The target is a response regulatory domain-containing protein from unclassified Candidatus Omnitrophota.

Target sequence: MRKILIIDDEVGVIRYYKKLLESEGYSVLTAKNAAEGNMAMLTARDIDLIMLDINMPQVDGVYMWDVIQEYNDKLKVLIFSVRNIEEQKRYLPLATDYFDKSQSVEILLNKVSSLLGSKKPETMRASS

Starting nanobody, numbered sequentially rather than by an antibody scheme: EVQLVESGGGLVQPGGSLRLSCAASGRTDSIKSMGWFRQAPGKGRELVASIFWRSGRAYYPDSVEGRFTISRDNAKRMVYLQMNSLRAEDTAVYYCAANELLLLFVGVDYWGQGTQVTVSS

The two are predicted to dock like this:
């Protein structure tokens, strides 16, 4: 089972995307701030993808990026933000992929499936 | 338990350089990151450099503008801060810090006593 860590300070957003991704067959860990994200990285095994919000208060996204690279520099990182994709790329140009939260959840699910080597077309939600 | 002892603070002219040292002792095996914070009078402590203990990769906030370099010597359990092109706004008490987390900003498990750096003519 593929394991995803969501790091985002908005609890409602975390809860929504956790349930969405779990319904697609992923194991999902969540962190509502940088401290929880750091602890999850140090205690969890086999994280396959990090979804990182860059709009968290009191944390430098470059510093958080450096922490993730120290944890595992082969780890795929999806930037997950209300900022448009161009802004996200300027801020963290070496991330694996980017998602604008204003886009549809089908776009997110396609990006996650593609990053983890599995495609989940829209019509497959009834089969597993 | 970890103990941190700083040295190297002092008075220096603007444009000058200073090297701070931090000796770590005790149960240092659990330390994931170390770094330096500074605190000017009436202000909070701010991170000026951090280093991942195992890899030696360093992080610097924009506020130091490439003027500071952190390094470490794992065998001697030492961390250094080379400060160049010093300015009056660098005047502060500098603290060595360490924690058992990778992200030093979110919490410090161990602080040194602090060493005063004064940049003045």
């Amino acid at each position: 089972m593929r394991k995803i860590l969501i790091i985002d300070d908005e609890v409602g957003v975390i809860r929504y995307y956790k349930k969405l991704l779990e319904s697609e067959g992923y194991s999902v860990l969540t962190a509502k701030n940088a401290a929880e994200g750091n602890m999850a990285m140090l205690t969890a095994r086999d994280i396959d993808l990090i979804m990182l919000d860059i709009n968290m208060p009191q944390v430098d996204g470059v510093y958080m990026w450096d922490v993730i690279q120290e944890y595992n520099d082969k780890l795929k990182v999806l930037i997950f933000s209300v900022r448009n994709i161009e802004e996200q790329k300027r801020y963290l140009p070496l991330a694996t992929d980017y998602f604008d939260k204003s886009q549809s959840v089908e776009i997110l699910l396609n990006k996650v499936s593609s990053l983890l080597g599995s495609k989940k077309p829209e019509t497959m939600r009834a089969s597993s | 338990e970890v103990q941190l002892v700083e040295s190297g603070g002092g008075l220096v002219q603007p444009g000058g350089s200073l090297r701070l040292s931090c000796a770590a002792s005790g149960r240092t095996d659990s330390i994931k990151s170390m770094g330096w914070f500074r605190q000017a009078p009436g202000k909070g402590r701010e991170l000026v450099a951090s280093i991942f203990w195992r890899s030696g990769r360093a992080y610097y906030p924009d506020s130091v503008e490439g003027r500071f370099t952190i390094s470490r010597d794992n065998a001697k359990r030492m961390v250094y801060l080379q400060m160049n092109s010093l300015r009056a706004e660098d005047t502060a008490v500098y603290y060595c810090a360490a924690n058992e987390l990778l992200l030093l900003f979110v919490g410090v498990d161990y602080w040194g006593q602090g060493t005063q750096v004064t940049v003045s003519s």

All structures and effects described here are a model's predictions, unverified by experiment.

## Positions 101, 104 and 105

The first variant changes the binder's CDR3: L to I at position 101, L to P at 104 and F to N at 105. L101 grazes target N38, M39 and L42. The backbone of L104 hydrogen-bonds to target Y63, and F105 packs against the same tyrosine.

Predicted recognition of the target is poorer, so the starting design stays. The model cannot place this variant reliably. Proline's backbone constraints or the missing aromatic ring may disturb the hold on Y63.

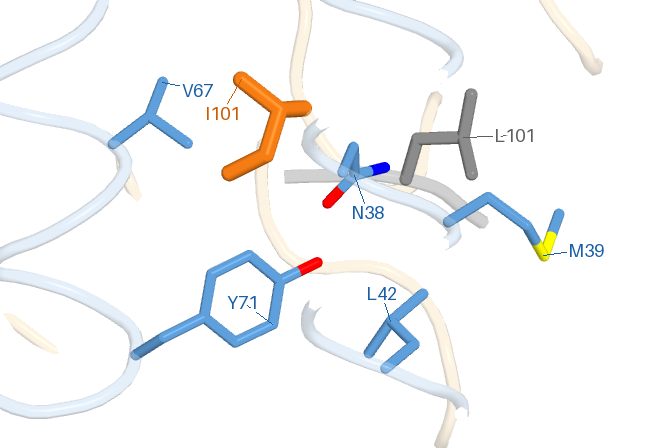
L to I at position 101 near target N38, M39 and L42, with the old side chain gray, the new one orange and target residues blue. These views use one predicted model apiece and draw its polar contacts as dashes; some don't hold up in repeat predictions, and the text doesn't count them.

## Positions 52, 59, 101 and 102

The swaps are F to W at position 52, Y to W at 59, L to G at 101 and L to A at 102. F52 rests on target D66, V67 and E70, while Y59 hydrogen-bonds to target D60 and touches V62 and Y63. L101 is peripheral, but L102 lies against target L42, V67, E70 and Y71, its backbone bonded to N38.

This variant is expected to bind worse and is dropped. Its binding position is uncertain. Crowding in CDR2 and lost hydrophobic surface in CDR3 are both plausible causes.

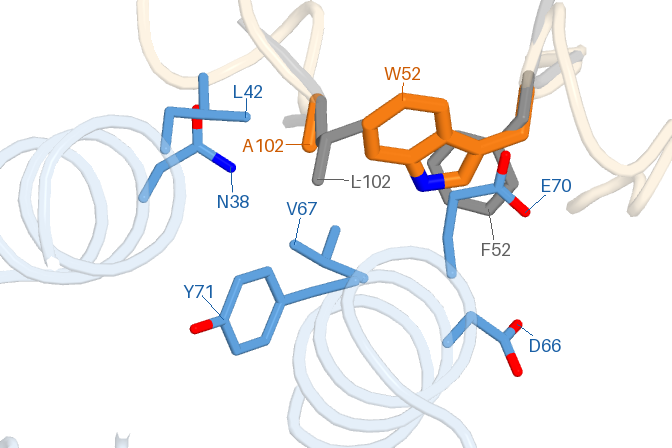
L to A at position 102 and F to W at 52, laid onto the earlier pose, with target N38, L42, D66, V67, E70 and Y71.

## Positions 52, 101 and 105

This variant has F to R at position 52, L to W at 101 and F to I at 105. F52 covers target D66, V67 and E70, L101 brushes the helix carrying target N38, and F105 leans on target Y63.

The predicted binding verdict is unfavorable, and the start is kept. No dependable pose emerges. Arginine might seem to suit the target's acidic residues, but it could cover the hydrophobic V67 poorly, and the other swaps may also contribute.

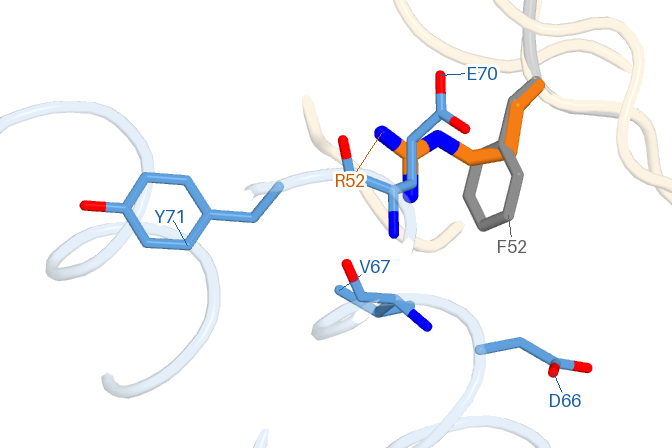
F to R at position 52, laid onto the earlier pose, with target D66, V67, E70 and Y71.

## Position 102

The only swap is L to G at position 102, removing the side chain that meets target L42, V67, E70 and Y71.

Think of this as a predicted downgrade to binding, so leucine stays. The pose is unreliable. Glycine could still offer a backbone bond to target N38, which suggests that side-chain packing or loop stiffness matters here.

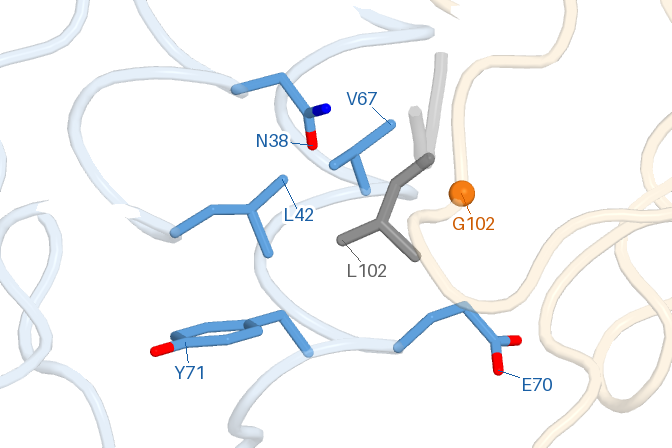
L to G at position 102, with target N38, L42, V67, E70 and Y71.

## Positions 102 and 103

The swaps are L to Y at position 102 and L to I at 103. L102 occupies the patch around target L42 and Y71, and L103 sits against target A34, N38, Y63 and V67.

Modelled recognition improves, making this the best design so far. Both positions keep their partners, while Y102 adds packing against target N38 and I103 adds a backbone hydrogen bond to it. The larger ring and the branched isoleucine may together seat the loop more snugly between the target's helices.

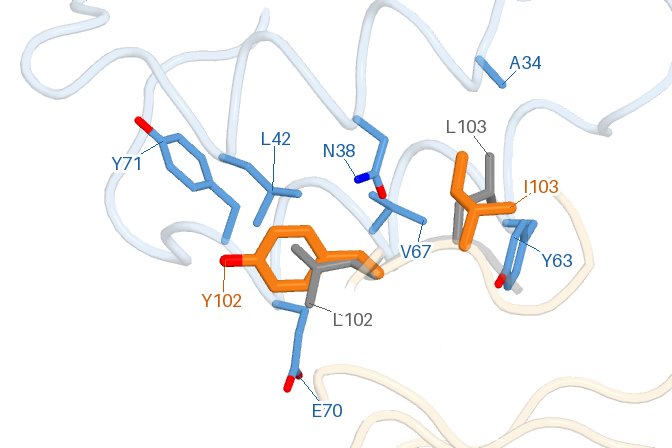
L to Y at position 102 and L to I at 103, with target A34, N38, L42, Y63, V67, E70 and Y71.

## Positions 32, 99 and 105

Next come K to R at position 32, N to S at 99 and F to Y at 105. K32 skims target L42 and E70, N99 has no lasting contact, and F105 now touches target V59 and Y63.

The prediction is that this variant binds better, and all three swaps carry forward. R32 packs against target L42, Y105 keeps Y63 but loses V59, and Y102 reaches target M41. S99 makes no steady contact. Fuller coverage of the hydrophobic M41 and L42 may explain the gain.

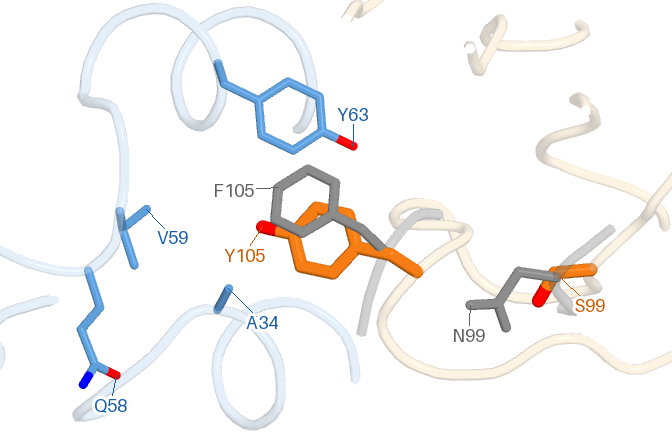
F to Y at position 105 and N to S at 99, with target A34, Q58, V59 and Y63.

## Positions 53 and 103

This variant has W to L at position 53 and I to L at 103. W53 only brushes target E70, whereas I103 contacts target A34, N38, Y63 and V67.

The computed verdict is strongly unfavorable, and neither swap is kept. Both leucines retain the old contacts. Y102 loses target M41, and binder S50 gains a hydrogen bond to target Y63. These small shifts do not explain so large a drop.

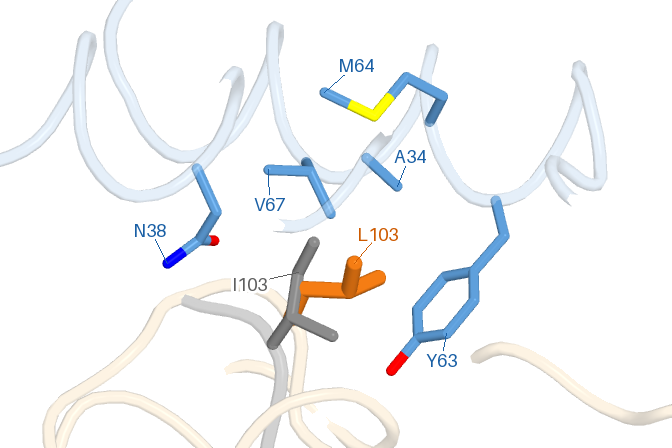
I to L at position 103, with target A34, N38, Y63, M64 and V67.

## Positions 59 and 102

The swaps are Y to F at position 59 and Y to P at 102. Y59 rests on target Y63. Y102 spans target N38, M41, L42, V67, E70 and Y71, with a backbone bond to N38.

This is a large predicted downgrade, and both tyrosines stay. No convincing pose is found. Proline lacks both the broad ring and a backbone NH, making it the likelier cause, though F59 is not tested alone.

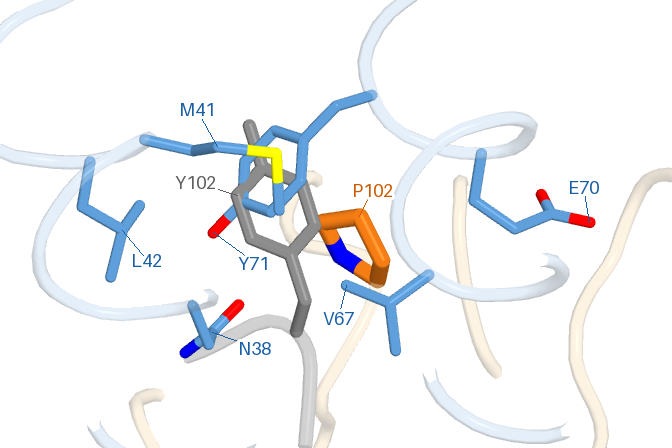
Y to P at position 102, with target N38, M41, L42, V67, E70 and Y71.

## Position 52

The single swap is F to L at position 52, where the ring now meets target Y63, D66, V67 and E70.

Predicted recognition is far better, and this becomes the best design so far. L52 keeps D66, V67 and E70 but gives up Y63, and Y102 loses target M41. The gain therefore seems to come from fit: a smaller hydrophobic side chain may let CDR2 settle more comfortably against the helix.

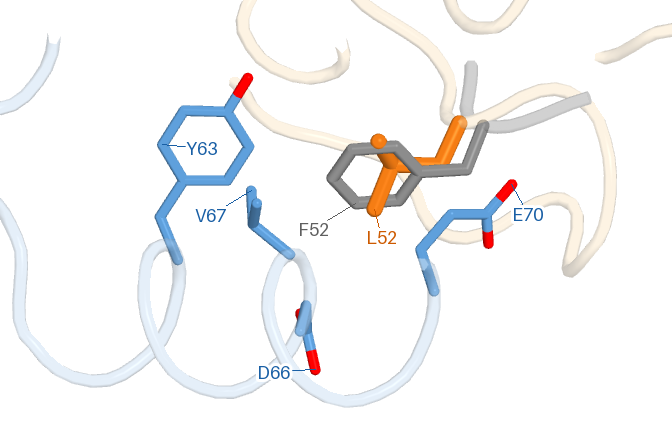
F to L at position 52, with target Y63, D66, V67 and E70.

## Positions 32, 102, 103 and 105

The swaps are R to K at position 32, Y to L at 102, I to P at 103 and Y to F at 105. R32 touches target L42 and Y105 touches target Y63. Y102 and I103 bond to target N38 through their backbones and pack around V67, with I103 now also reaching M64.

Binding is expected to be far worse, so the variant is set aside. The model cannot settle on a pose. Three swaps restore starting residues, while the new proline may distort the backbone facing N38.

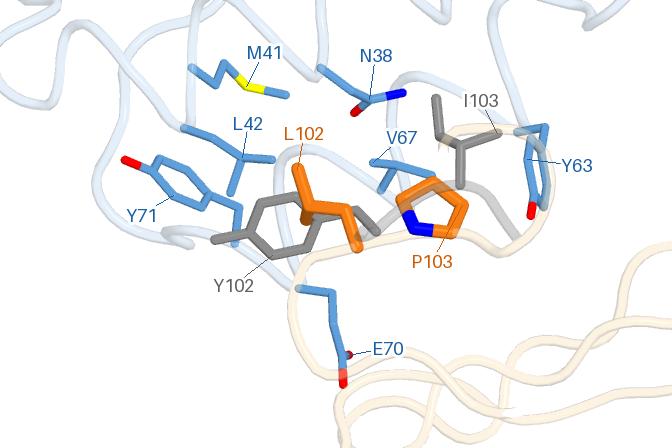
Y to L at position 102 and I to P at 103, with target N38, M41, L42, Y63, V67, E70 and Y71.

## Positions 52, 55 and 103

This variant has L to Y at position 52, S to R at 55 and I to K at 103. L52 covers target D66, V67 and E70, S55 hydrogen-bonds to E70, and I103 nestles among target A34, N38, Y63, M64 and V67.

The predicted verdict is heavily unfavorable, and nothing carries forward. Placement is again uncertain. Lysine would put a charge in a largely hydrophobic site, and tyrosine restores bulk at 52, so either could be responsible.

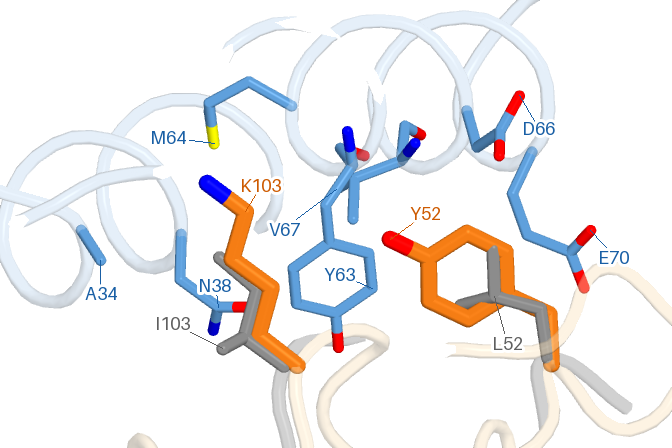
I to K at position 103 and L to Y at 52, laid onto the earlier pose, with target A34, N38, Y63, M64, D66, V67 and E70.

## Positions 102 and 103 again

The swaps are Y to L at position 102 and I to L at 103. The outgoing pair bonds to target N38 and covers the surface from A34 and L42 across to Y63 and Y71.

Think of this as a steep predicted downgrade, leaving Y102 and I103 in place. There is no trustworthy pose, although the starting design docks with these same leucines. The pair's value probably depends on the surrounding residues.

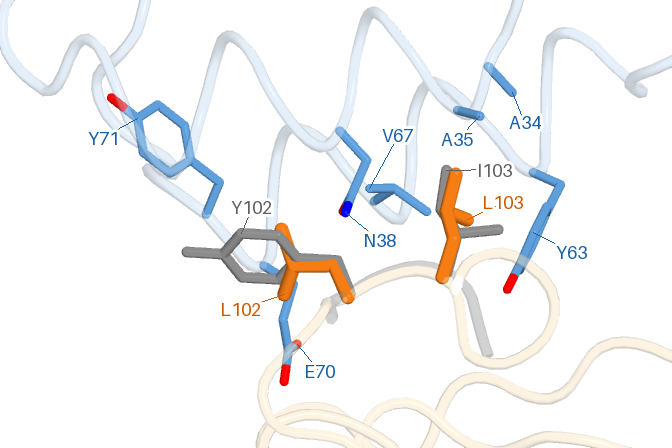
Y to L at position 102 and I to L at 103, with target A34, A35, N38, Y63, V67, E70 and Y71.

## Position 107

The swap is G to S at position 107, which has no regular contact with the target.

Modelled recognition is poorer, so the swap is not adopted here. S107 also stays clear of the target, but binder R54 loses its hydrogen bonds to the backbone of target Q69 and E70. A change in CDR3 shape may shift how CDR2 sits.

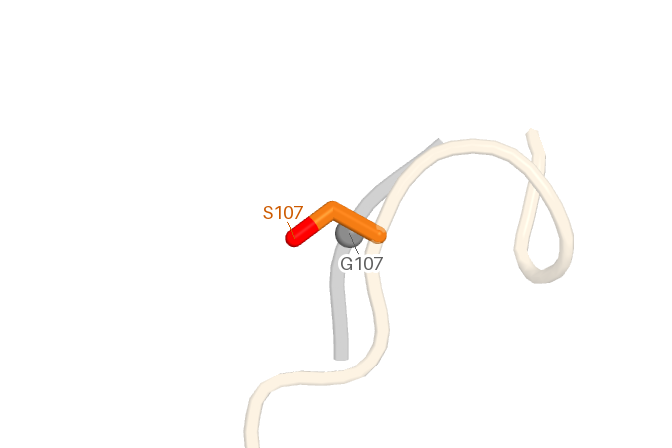
G to S at position 107, with no target residue close enough to be drawn.

## Positions 50 and 101

The swaps are S to V at position 50 and L to I at 101. S50 grazes target Y63, and L101 packs against target N38.

This variant is predicted to bind far worse and is discarded. V50 still grazes Y63, and I101 adds target L42, so the contacts do not account for the loss.

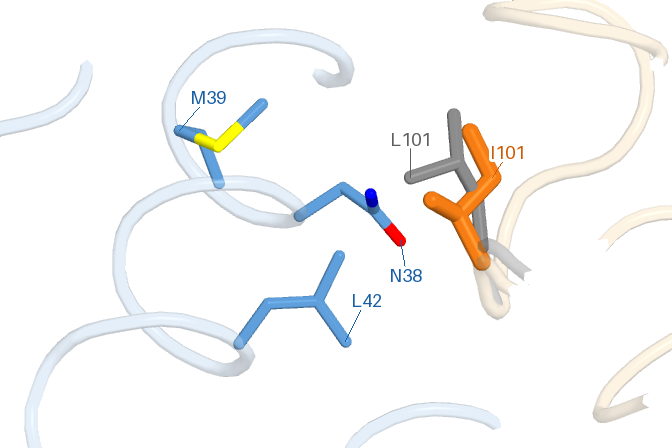
L to I at position 101, with target N38, M39 and L42.

## Positions 55, 58, 101 and 107

The swaps are S to H at position 55, A to P at 58, L to T at 101 and G to S at 107. S55 hydrogen-bonds to target E70 and L101 leans on target N38. A58 and G107 have no steady partners.

The computed verdict is favorable, and all four swaps are kept. H55 retains E70 and adds packing and a hydrogen bond with target D73. T101 hydrogen-bonds to N38, P58 brushes target D66, and Y102 regains target M41. S107, unfavorable alone, remains out of steady contact. The new polar pairings may drive the gain, but neither is tested separately.

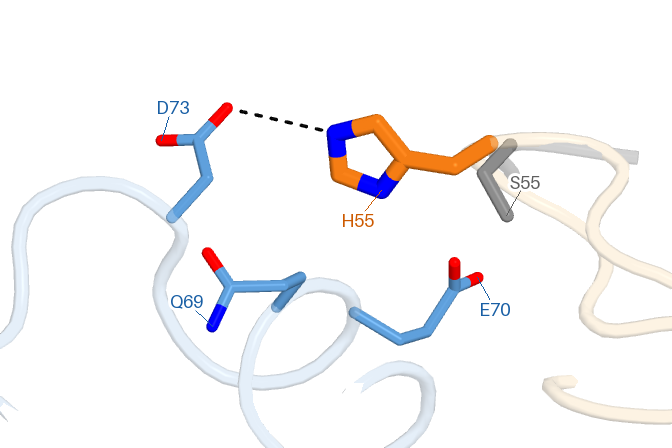
S to H at position 55, with target Q69, E70 and D73.

## What the predictions favor

That last variant is the best overall, predicted to bind far better than the start and with a confidently modelled interface.

Final sequence: EVQLVESGGGLVQPGGSLRLSCAASGRTDSIRSMGWFRQAPGKGRELVASILWRHGRPYYPDSVEGRFTISRDNAKRMVYLQMNSLRAEDTAVYYCAASETYILYVSVDYWGQGTQVTVSS

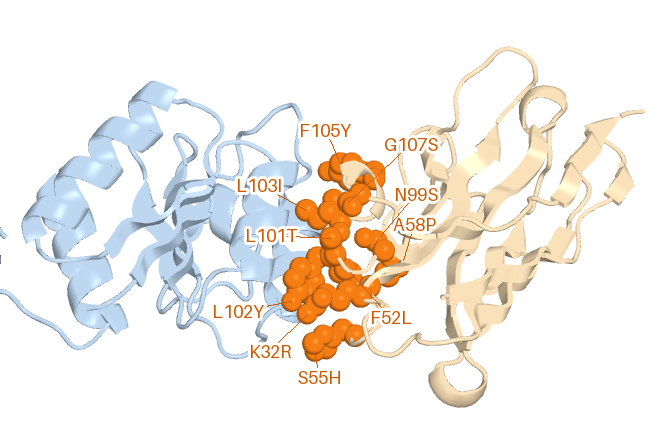
The final complex, with the target pale blue, the binder pale orange and side chains that differ from the start as orange spheres.

In CDR3, the predictions favor Y102 paired with I103, covering the hydrophobic surface around target L42, Y63, V67 and Y71 while their backbones bond to N38. Binder T101 adds a polar partner for N38. Around this core, binder R32 meets target L42, Y59 and Y105 flank target Y63, and V106 covers target A34 and A35.

In CDR2, they favor a compact hydrophobic residue at 52, where leucine gives the clearest single-swap gain. The target's acidic edge suits hydrogen-bond donors and positive charge: binder residues 53 to 55 bond to target E70, H55 reaches D73, and R57 forms a salt bridge with D66.

The predictions argue against glycine at 102 and, less directly because other swaps accompany them, against alanine at 102, proline at 102 to 104, lysine at 103 and larger residues at 52. Even conservative swaps that preserve contacts can lower predicted binding sharply.